# Substitutions in a minibinder against a bacterial DUF5655 protein

The target was a bacterial DUF5655 domain-containing protein, possibly a single domain of it. All structures and binding outcomes here are predictions, with no experimental measurements behind them.

Target sequence: MPDPKQQTATQLANIQESSGRTVADYTAIVRESGLEKHGQIVALFKSDFGLTHGNANLMAHAVREALAGGTPSPSELLSAQYSGAKEALIPIYDQLAALAEGLGDDVEKVVQKTGVSFRRKKQFALVQAPSAKRIQLGLNLDTTPSDGRVVEMNGMCTHKMNITDLAGVDDAVAVWIRQAYDRAG

Starting 68-residue minibinder: PPELYEYFRDNPNASDEERQEYFDGEYEDFKEEMAAEAGGSEEDEDERDERFFDEFQREFDEAMRENQ

Backbone model:
């Protein structure tokens, strides 16, 4: 069973082994540098420490988490996404997650800082909460449904829709999530 | 923001996972910078955060599109 935290830990271990420096070493370097911004830290790791951009990106996250007091768990990340007024959106998130995870045992749920990604070989759905008023559901579809709720986007997903209440998670949404799932297989 | 365009230019084959990780890191800084510039504005915090998210997502998506 893939665990996003375990996958990240494996990638970080490979960086540490190949570079000869631990996450703690990189954290000390960043602390002494005074750099705080993600892009600045990434640039430092690339230019001065020879990390690839992907490795520098991952290590910058790990370093910033260490400076902030530790790596949050998936449950802590999820709680943070739906904290305060956004607690009202939890029933919508729960229903969407149940629909996505129920499609097959090959579905991986990856909890991130701004969203929850549902994946097979590739991402098929992305659930984000930009405000307490709505969930933004991203979907990777081959064709645009004729329903006016779904619009094309030029992003990491091909389409998106907003959901403002539980009634908005209707049979059509379940069909679209299934279509996205089938596409990702 | 010019660093977004540079990211996509320099990393044309980044995976969706790598792009989302970059999104999250850059958005954190964007939100902090925008909140500091707003300086105690009358705008409701939830409404402000929504505007920041939508603005950043639009810029991120535009930078990605222009490098594909």
């Amino acid at each position: 069973m893939p665990d996003p935290k375990q996958q990240t830990a494996t990638q970080l271990a490979n960086i540490q082994e190949s570079s000869g420096r631990t996450v703690a070493d990189y954290t000390a370097i960043v602390r002494e540098s005074g750099l705080e911004k993600h892009g600045q830290i990434v640039a430092l790791f690339k230019s001065d420490f020879g990390l690839t951009h992907g490795n520098a990106n991952l290590m910058a996250h790990a370093v910033r988490e260490a400076l902030a007091g530790g790596t949050p768990s998936p449950s802590e990340l999820l709680s943070a996404q739906y904290s305060g007024a956004k607690e009202a959106l939890i029933p919508i998130y729960d229903q969407l997650a149940a629909l996505a995870e129920g499609l097959g045992d090959d579905v991986e749920k990856v909890v991130q800082k701004t969203g929850v990604s549902f994946r097979r070989k590739k991402q098929f759905a992305l659930v984000q909460a930009p405000s307490a008023k709505r969930i933004q559901l991203g979907l990777n579809l081959d064709t645009t449904p004729s329903d006016g709720r779904v619009v094309e986007m030029n992003g990491m997903c091909t389409h998106k829709m907003n959901i403002t209440d539980l009634a908005g998670v209707d049979d059509a949404v379940a069909v679209w999530i299934r279509q996205a799932y089938d596409r990702a297989g | 923001p010019p660093e977004l365009y540079e990211y996509f230019r320099d990393n044309p084959n980044a995976s969706d996972e790598e792009r989302q990780e970059y999104f999250d890191g850059e958005y954190e800084d964007f939100k902090e910078e925008m909140a500091a510039e707003a300086g105690g504005s009358e705008e409701d915090e939830d409404e402000r955060d929504e505007r920041f998210f939508d603005e950043f997502q639009r810029e991120f998506d535009e930078a990605m599109r222009e490098n594909q």

The binder had three helices. Helix 1 touched target H53, while acidic helix 2 ran past target K37, H61, R64, K113 and T114. Helix 3 lay along the target loop from P130 to R134 and reached target N154, G155 and M156. Every substitution below is in the binder.

## Trial 1: F53H+D54H+D61E

F53 rested against target Q128 and P130, D54 formed a salt bridge with target R134, and D61 touched target N154 and G155. Predicted association was strongly disfavored relative to the starting design.

Binder H53 kept only P130, binder H54 made no lasting contact, and E61 moved toward target M153. Losing both nonpolar packing and a charge pair probably hurt, though their effects could not be separated.

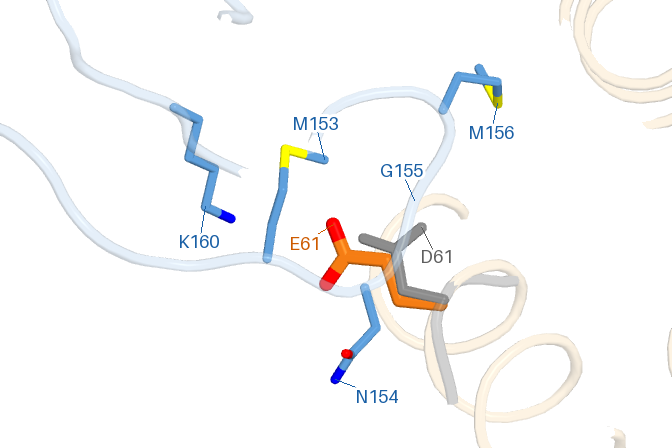
D61E near target M153, N154 and G155, with the old side chain gray, the new one orange and target residues blue. Each close-up shows one of several predicted models, with close polar atoms joined by dashes; the text counts only contacts that most of the models share.

## Trial 2: F53A+M64L

F53 covered target Q128 and P130, and M64 lay against target G155 and M156. The affinity prediction came back sharply down.

The binder could not be placed reliably, leaving no contacts to interpret. Alanine removes the whole aromatic ring, a plausible cost, but the branched leucine may also have contributed.

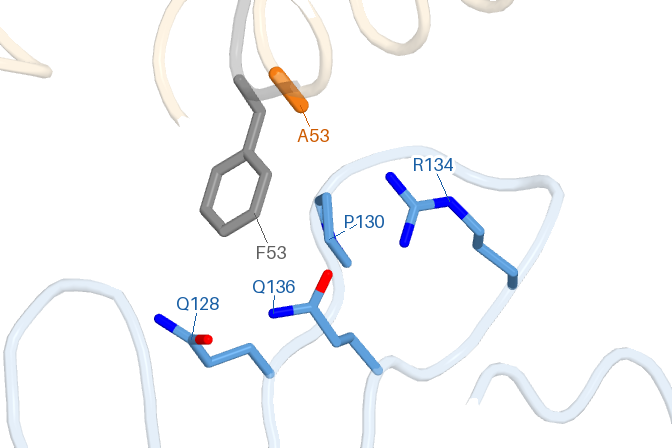
F53A near target Q128 and P130.

## Trial 3: D24L+D46N+D61E

D24 hydrogen-bonded to target T114 and the K113 backbone, D46 bonded to the target A132 backbone, and D61 touched target N154 and G155. Compared with the current lead, this binder showed a predicted loss of affinity.

The pose shifted. N46 and E61 kept similar contacts, but L24 lost the K113 bond and met target Q112 and M156, while binder E28 lost its bridge to K113. Leucine's side chain cannot hydrogen-bond, which may explain the rearrangement.

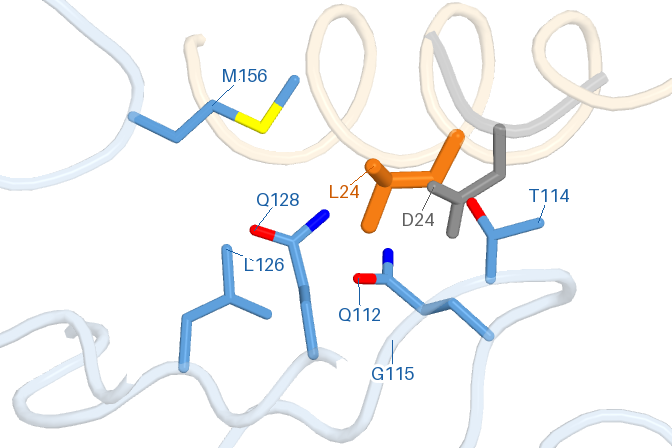
D24L near target Q112, T114 and M156, with the old binder laid onto the new pose.

## Trial 4: E50V+F53W

E50 hydrogen-bonded to target S131 and paired with target R134, beside F53 on target Q128 and P130. Swapping in this pair left a much weaker predicted binder.

No trustworthy pose emerged. Valine can replace neither polar interaction and tryptophan needs more room, so either could have been responsible.

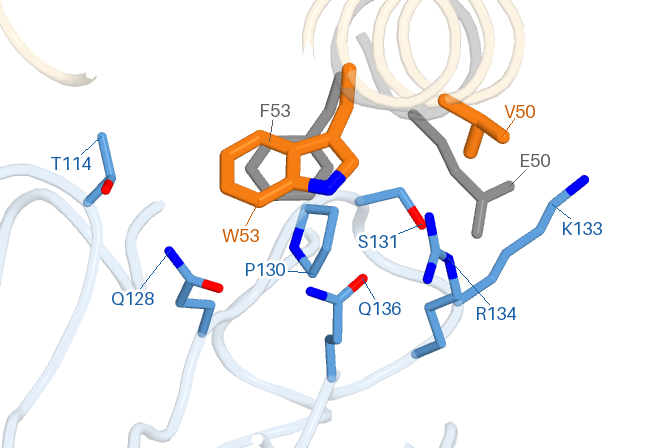
E50V+F53W near target Q128, P130, S131 and R134.

## Trial 5: N11Y+E28F

N11 touched target H53, and E28 made a salt bridge with target K113. With both replaced, predicted binding stayed about flat, and the current lead was kept.

Y11 added a hydrogen bond to target K46, while F28 lay against target K113 and T114. These gains may have offset the lost charge pairing.

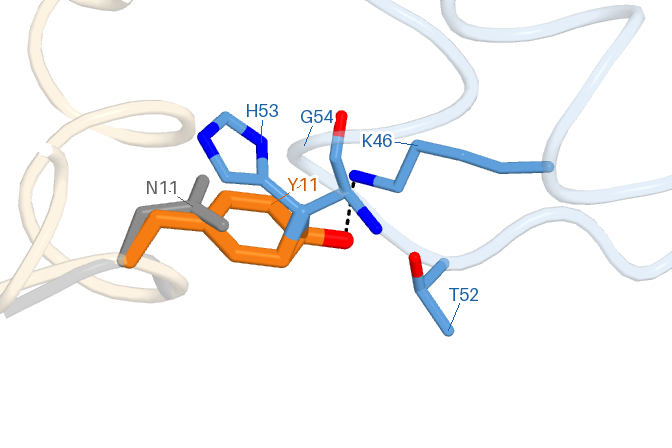
N11Y near target K46 and H53.

## Trial 6: E21L+E50F

E21 made a backbone hydrogen bond to target H61, and E50 engaged target P130, S131 and R134. When the pair was introduced, modelled binding declined steeply.

L21 kept its bond. F50 still touched the loop and bonded to it through the backbone, but lacked the R134 salt bridge. Binder D54 also lost R134, and binder Q57 lost target Q136. As in trial 4, the arginine probably missed its acidic partner.

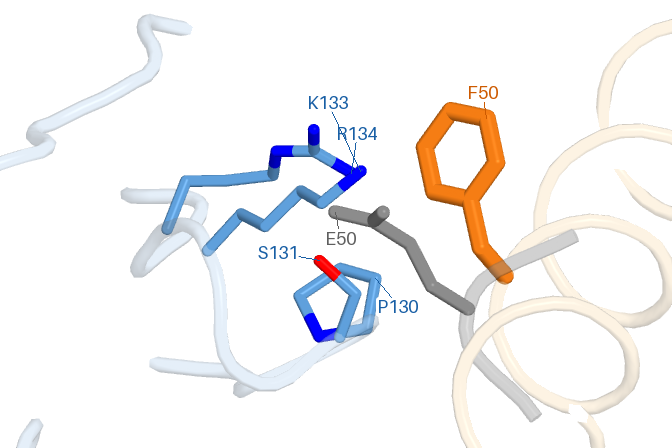
E50F near target P130, S131 and R134.

## Trial 7: N11Q+E18H

N11 touched target H53, while E18 only grazed target G54 and N57. Predicted association was on par with the current lead, which stayed.

Binder Q11 made little contact, and H18 hydrogen-bonded to target Q11. That new bond brought no evident net benefit in this combination.

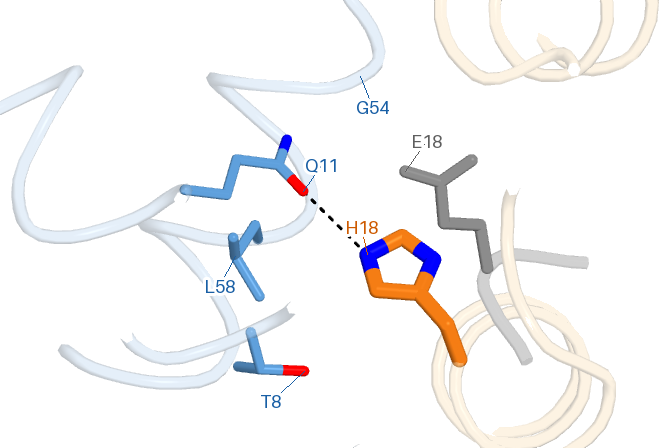
E18H near target T8 and Q11.

## Trial 8: E18Q+E50D

E18 sat loosely beside target G54 and N57, and E50 held target S131 and R134. The affinity prediction went up, and this design became the current lead.

Q18 hydrogen-bonded to target Q11. D50 preserved the S131 bond and R134 salt bridge, adding a backbone bond to R134. A shorter acid may fit this loop better, although neither substitution was tested alone.

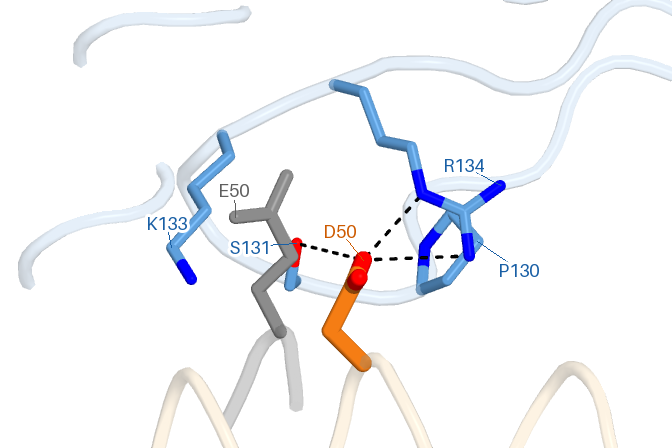
E50D near target S131 and R134.

## Trial 9: Q18E+Q57E+D61N

Q18 bonded to target Q11, Q57 bonded to target Q136 and K160, and D61 touched target N154 and G155. The variant showed essentially no change in predicted affinity and was not carried forward.

E18 lost its bond, but E57 kept Q136 and formed a salt bridge with K160. N61 bonded to the target M156 backbone. Gains and losses may have cancelled.

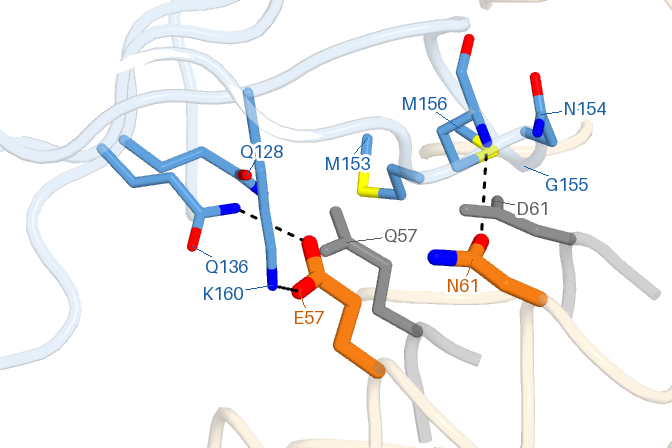
Q57E+D61N near target Q136, M156 and K160.

## Trial 10: D10E+G25D+E32Y

D10 brushed target T52, G25 made only glancing contact with target H38, N57 and H61, and E32 touched target K37. These substitutions gave a stronger predicted binder, which became the current lead.

The longer E10 hydrogen-bonded to the backbone of target H53 and G54. D25 lay against H38 and H61, bonding to the latter, and Y32 stayed on K37. Extending polar side chains into underused space probably helped, but the credit belongs to the set.

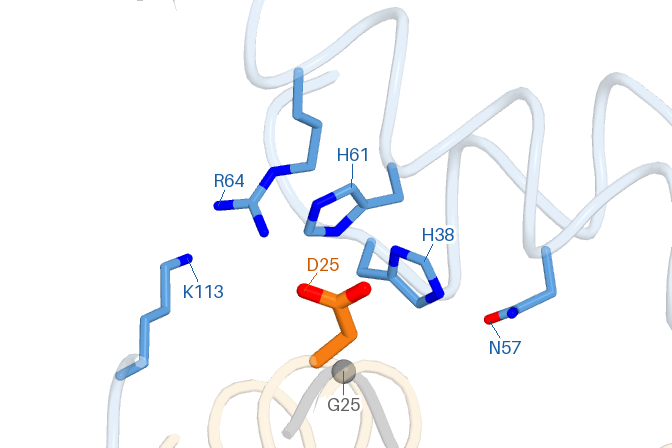
G25D near target H38 and H61.

## Trial 11: R19Q+M64Y

R19 was only just in reach of target M156, while M64 rested on target G155 and M156. Predicted binding remained about level, so the current lead stood.

Q19 settled against M156, and Y64 kept the methionine's partners. This patch apparently had room for a ring without clearly rewarding it.

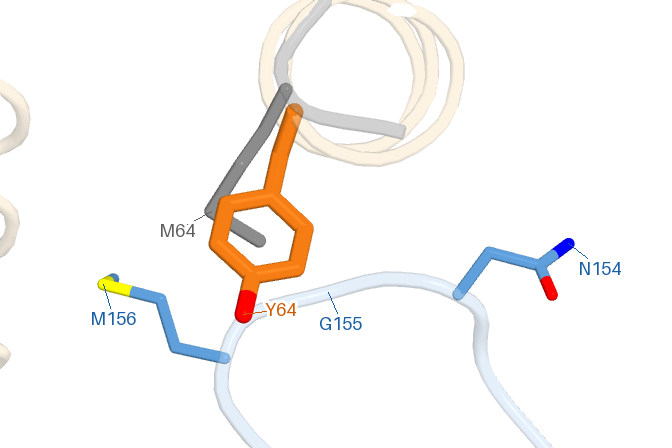
M64Y near target G155 and M156.

## Trial 12: D24N+F53W

D24 bonded to target T114 and the K113 backbone, and F53 covered target Q128 and P130. Modelled binding dropped heavily with the pair.

N24 kept the T114 bond but lost the one to K113. W53 retained its packing and bonded to target Q136, while binder E17 lost target K5, V110 and Q112. An amide may replace the aspartate poorly beside that backbone, though this pair could not establish it.

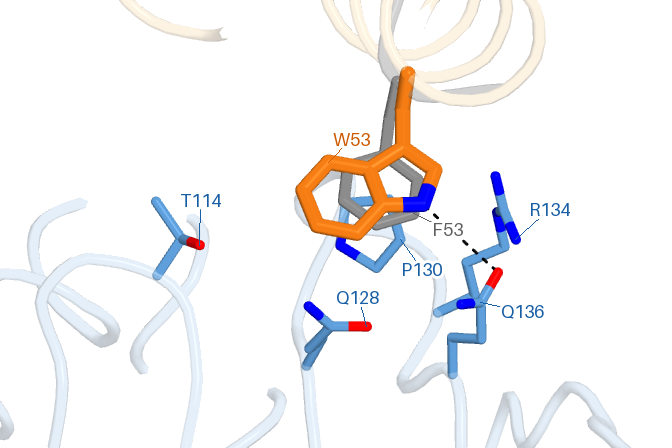
F53W near target Q128, P130 and Q136.

## Trial 13: E26N+E28F+D46M

E26 skimmed target H38, E28 now bridged both target R64 and K113, and D46 bonded to the target A132 backbone. Predicted association was disfavored relative to the current lead.

N26 gained a bond to target N57, but F28 gave up the salt bridges and M46 lost the backbone bond. E28F had been tolerated in trial 5, so the cost may lie with D46M or with E28's added role at R64.

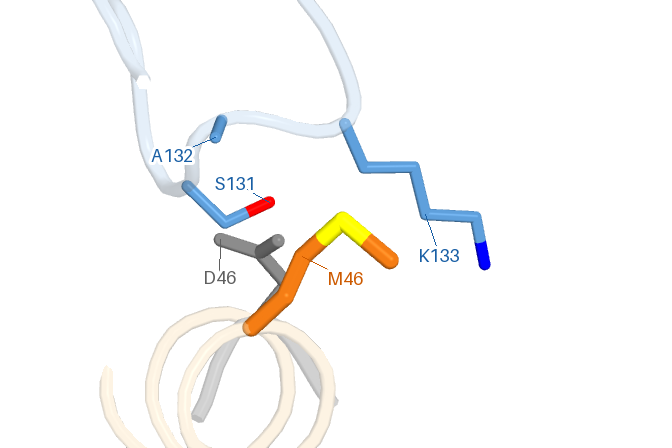
D46M near target S131, A132 and K133.

## Trial 14: E21H+E28H

E21 hydrogen-bonded to target H61, and E28 paired with target R64 and K113. The affinity prediction was down.

H21 touched H61 without bonding, and H28 hardly reached R64. Binder D25 picked up R64, but that apparently did not compensate for removing acids from this basic surface.

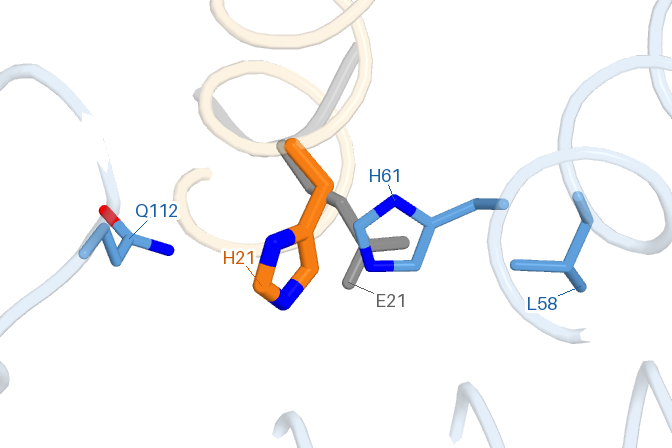
E21H near target L58 and H61.

## Trial 15: S15D+E17F+F53W

S15 touched target P4. E17 contacted target P4, V110 and Q112 and paired with target K5, while F53 covered target Q128 and P130. Predicted affinity showed no real change, and the current lead remained.

D15 made little contact, and F17 traded the salt bridge for packing against K5. W53 again bonded to target Q136 and also reached target T114. Tryptophan could therefore be accommodated, casting more suspicion on E50V and D24N in trials 4 and 12, unless its partners here masked a cost.

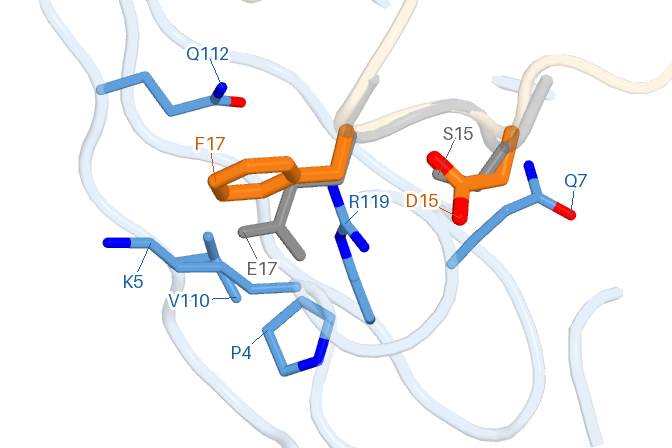
S15D+E17F near target P4, K5, V110 and Q112.

## Trial 16: Y22H+E26L

Y22 lay against target N57, and E26 was at the fringe of target H38. Swapping in the pair left a weaker predicted binder.

H22 hydrogen-bonded to N57, and L26 remained marginal. Binder E17 lost target K5, and binder Q57 lost target M153. The local contacts did not explain the decline.

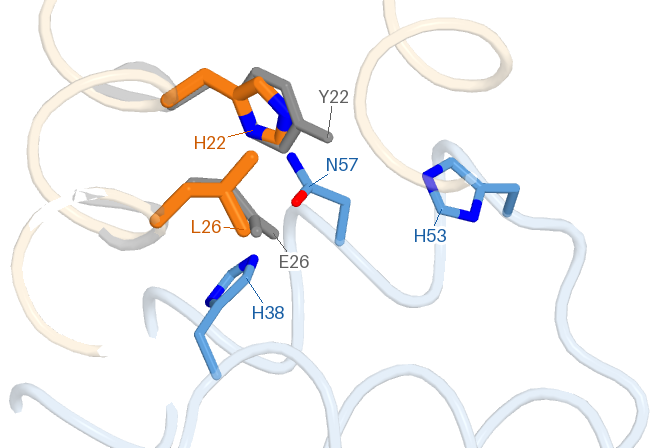
Y22H+E26L near target H38 and N57.

## Trial 17: D25E+F53L+Q57F

D25 bonded to target H61, F53 rested on target Q128 and P130, and Q57 bonded to target Q136 and K160. Predicted binding went far down.

The complex had no dependable pose. Removing the ring at 53 and the hydrogen-bonding group at 57 may have undermined helix 3, though the longer E25 could also have mattered.

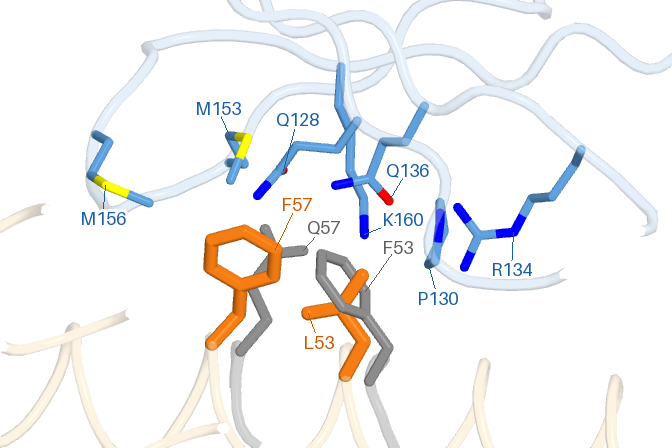
F53L+Q57F near target Q128, P130, Q136 and K160.

## Trial 18: D16E+E47D

D16 lightly contacted target R119, Q123 and M156, and E47 had no consistent target partner. When both were replaced, modelled binding held steady, and the current lead was retained.

E16 paired with R119 and bonded to the Q123 backbone, while D47 paired with target K133. Such salt bridges may add little if water competes for them.

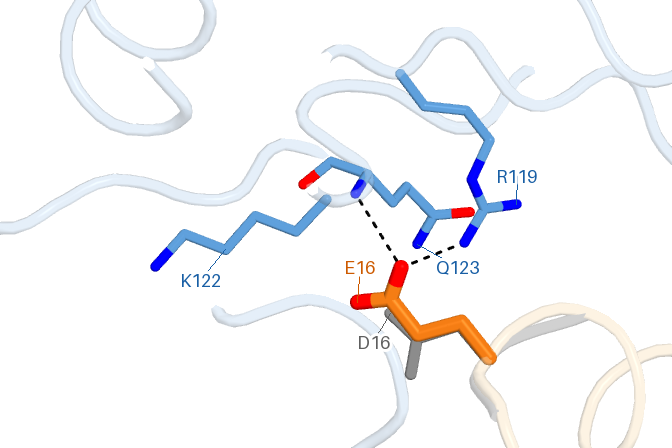
D16E near target R119 and Q123.

## What the predictions favor

The best design came from trial 10 and carried D10E+E18Q+G25D+E32Y+E50D. It was predicted to bind better than the start, with a confidently modelled interface.

Final sequence: PPELYEYFRENPNASDEQRQEYFDDEYEDFKYEMAAEAGGSEEDEDERDDRFFDEFQREFDEAMRENQ

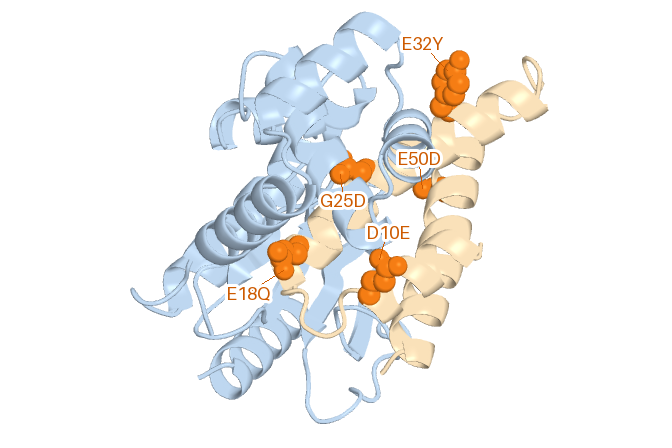
The final complex, with the target pale blue, the binder pale orange and side chains that differ from the start as orange spheres.

Substitutions were always tested in groups, so preferences at single positions are inferences. On binder helix 3, the predictions favored an acid at 50 for target S131 and R134, with aspartate in the best design and D54 supporting it. They favored a large aromatic at 53 over target Q128 and P130, and a polar side chain at 57 for target Q136 and K160. D46 appeared worth keeping for the target A132 backbone, and methionine or tyrosine at 64 suited target G155 and M156.

On binder helix 2, they favored aspartate at 24 for target K113 and T114, acids at 21 and 25 for target H61, and glutamate at 28 for target R64 and K113. On helix 1, the best design used E10 to reach the backbone of target H53 and G54.

The changes to avoid were a hydrophobic residue at binder position 50, anything smaller than phenylalanine at 53, and loss of the aspartate at 24, all of which appeared only in designs predicted to bind worse. Extra contacts at the edges often left predicted binding unchanged.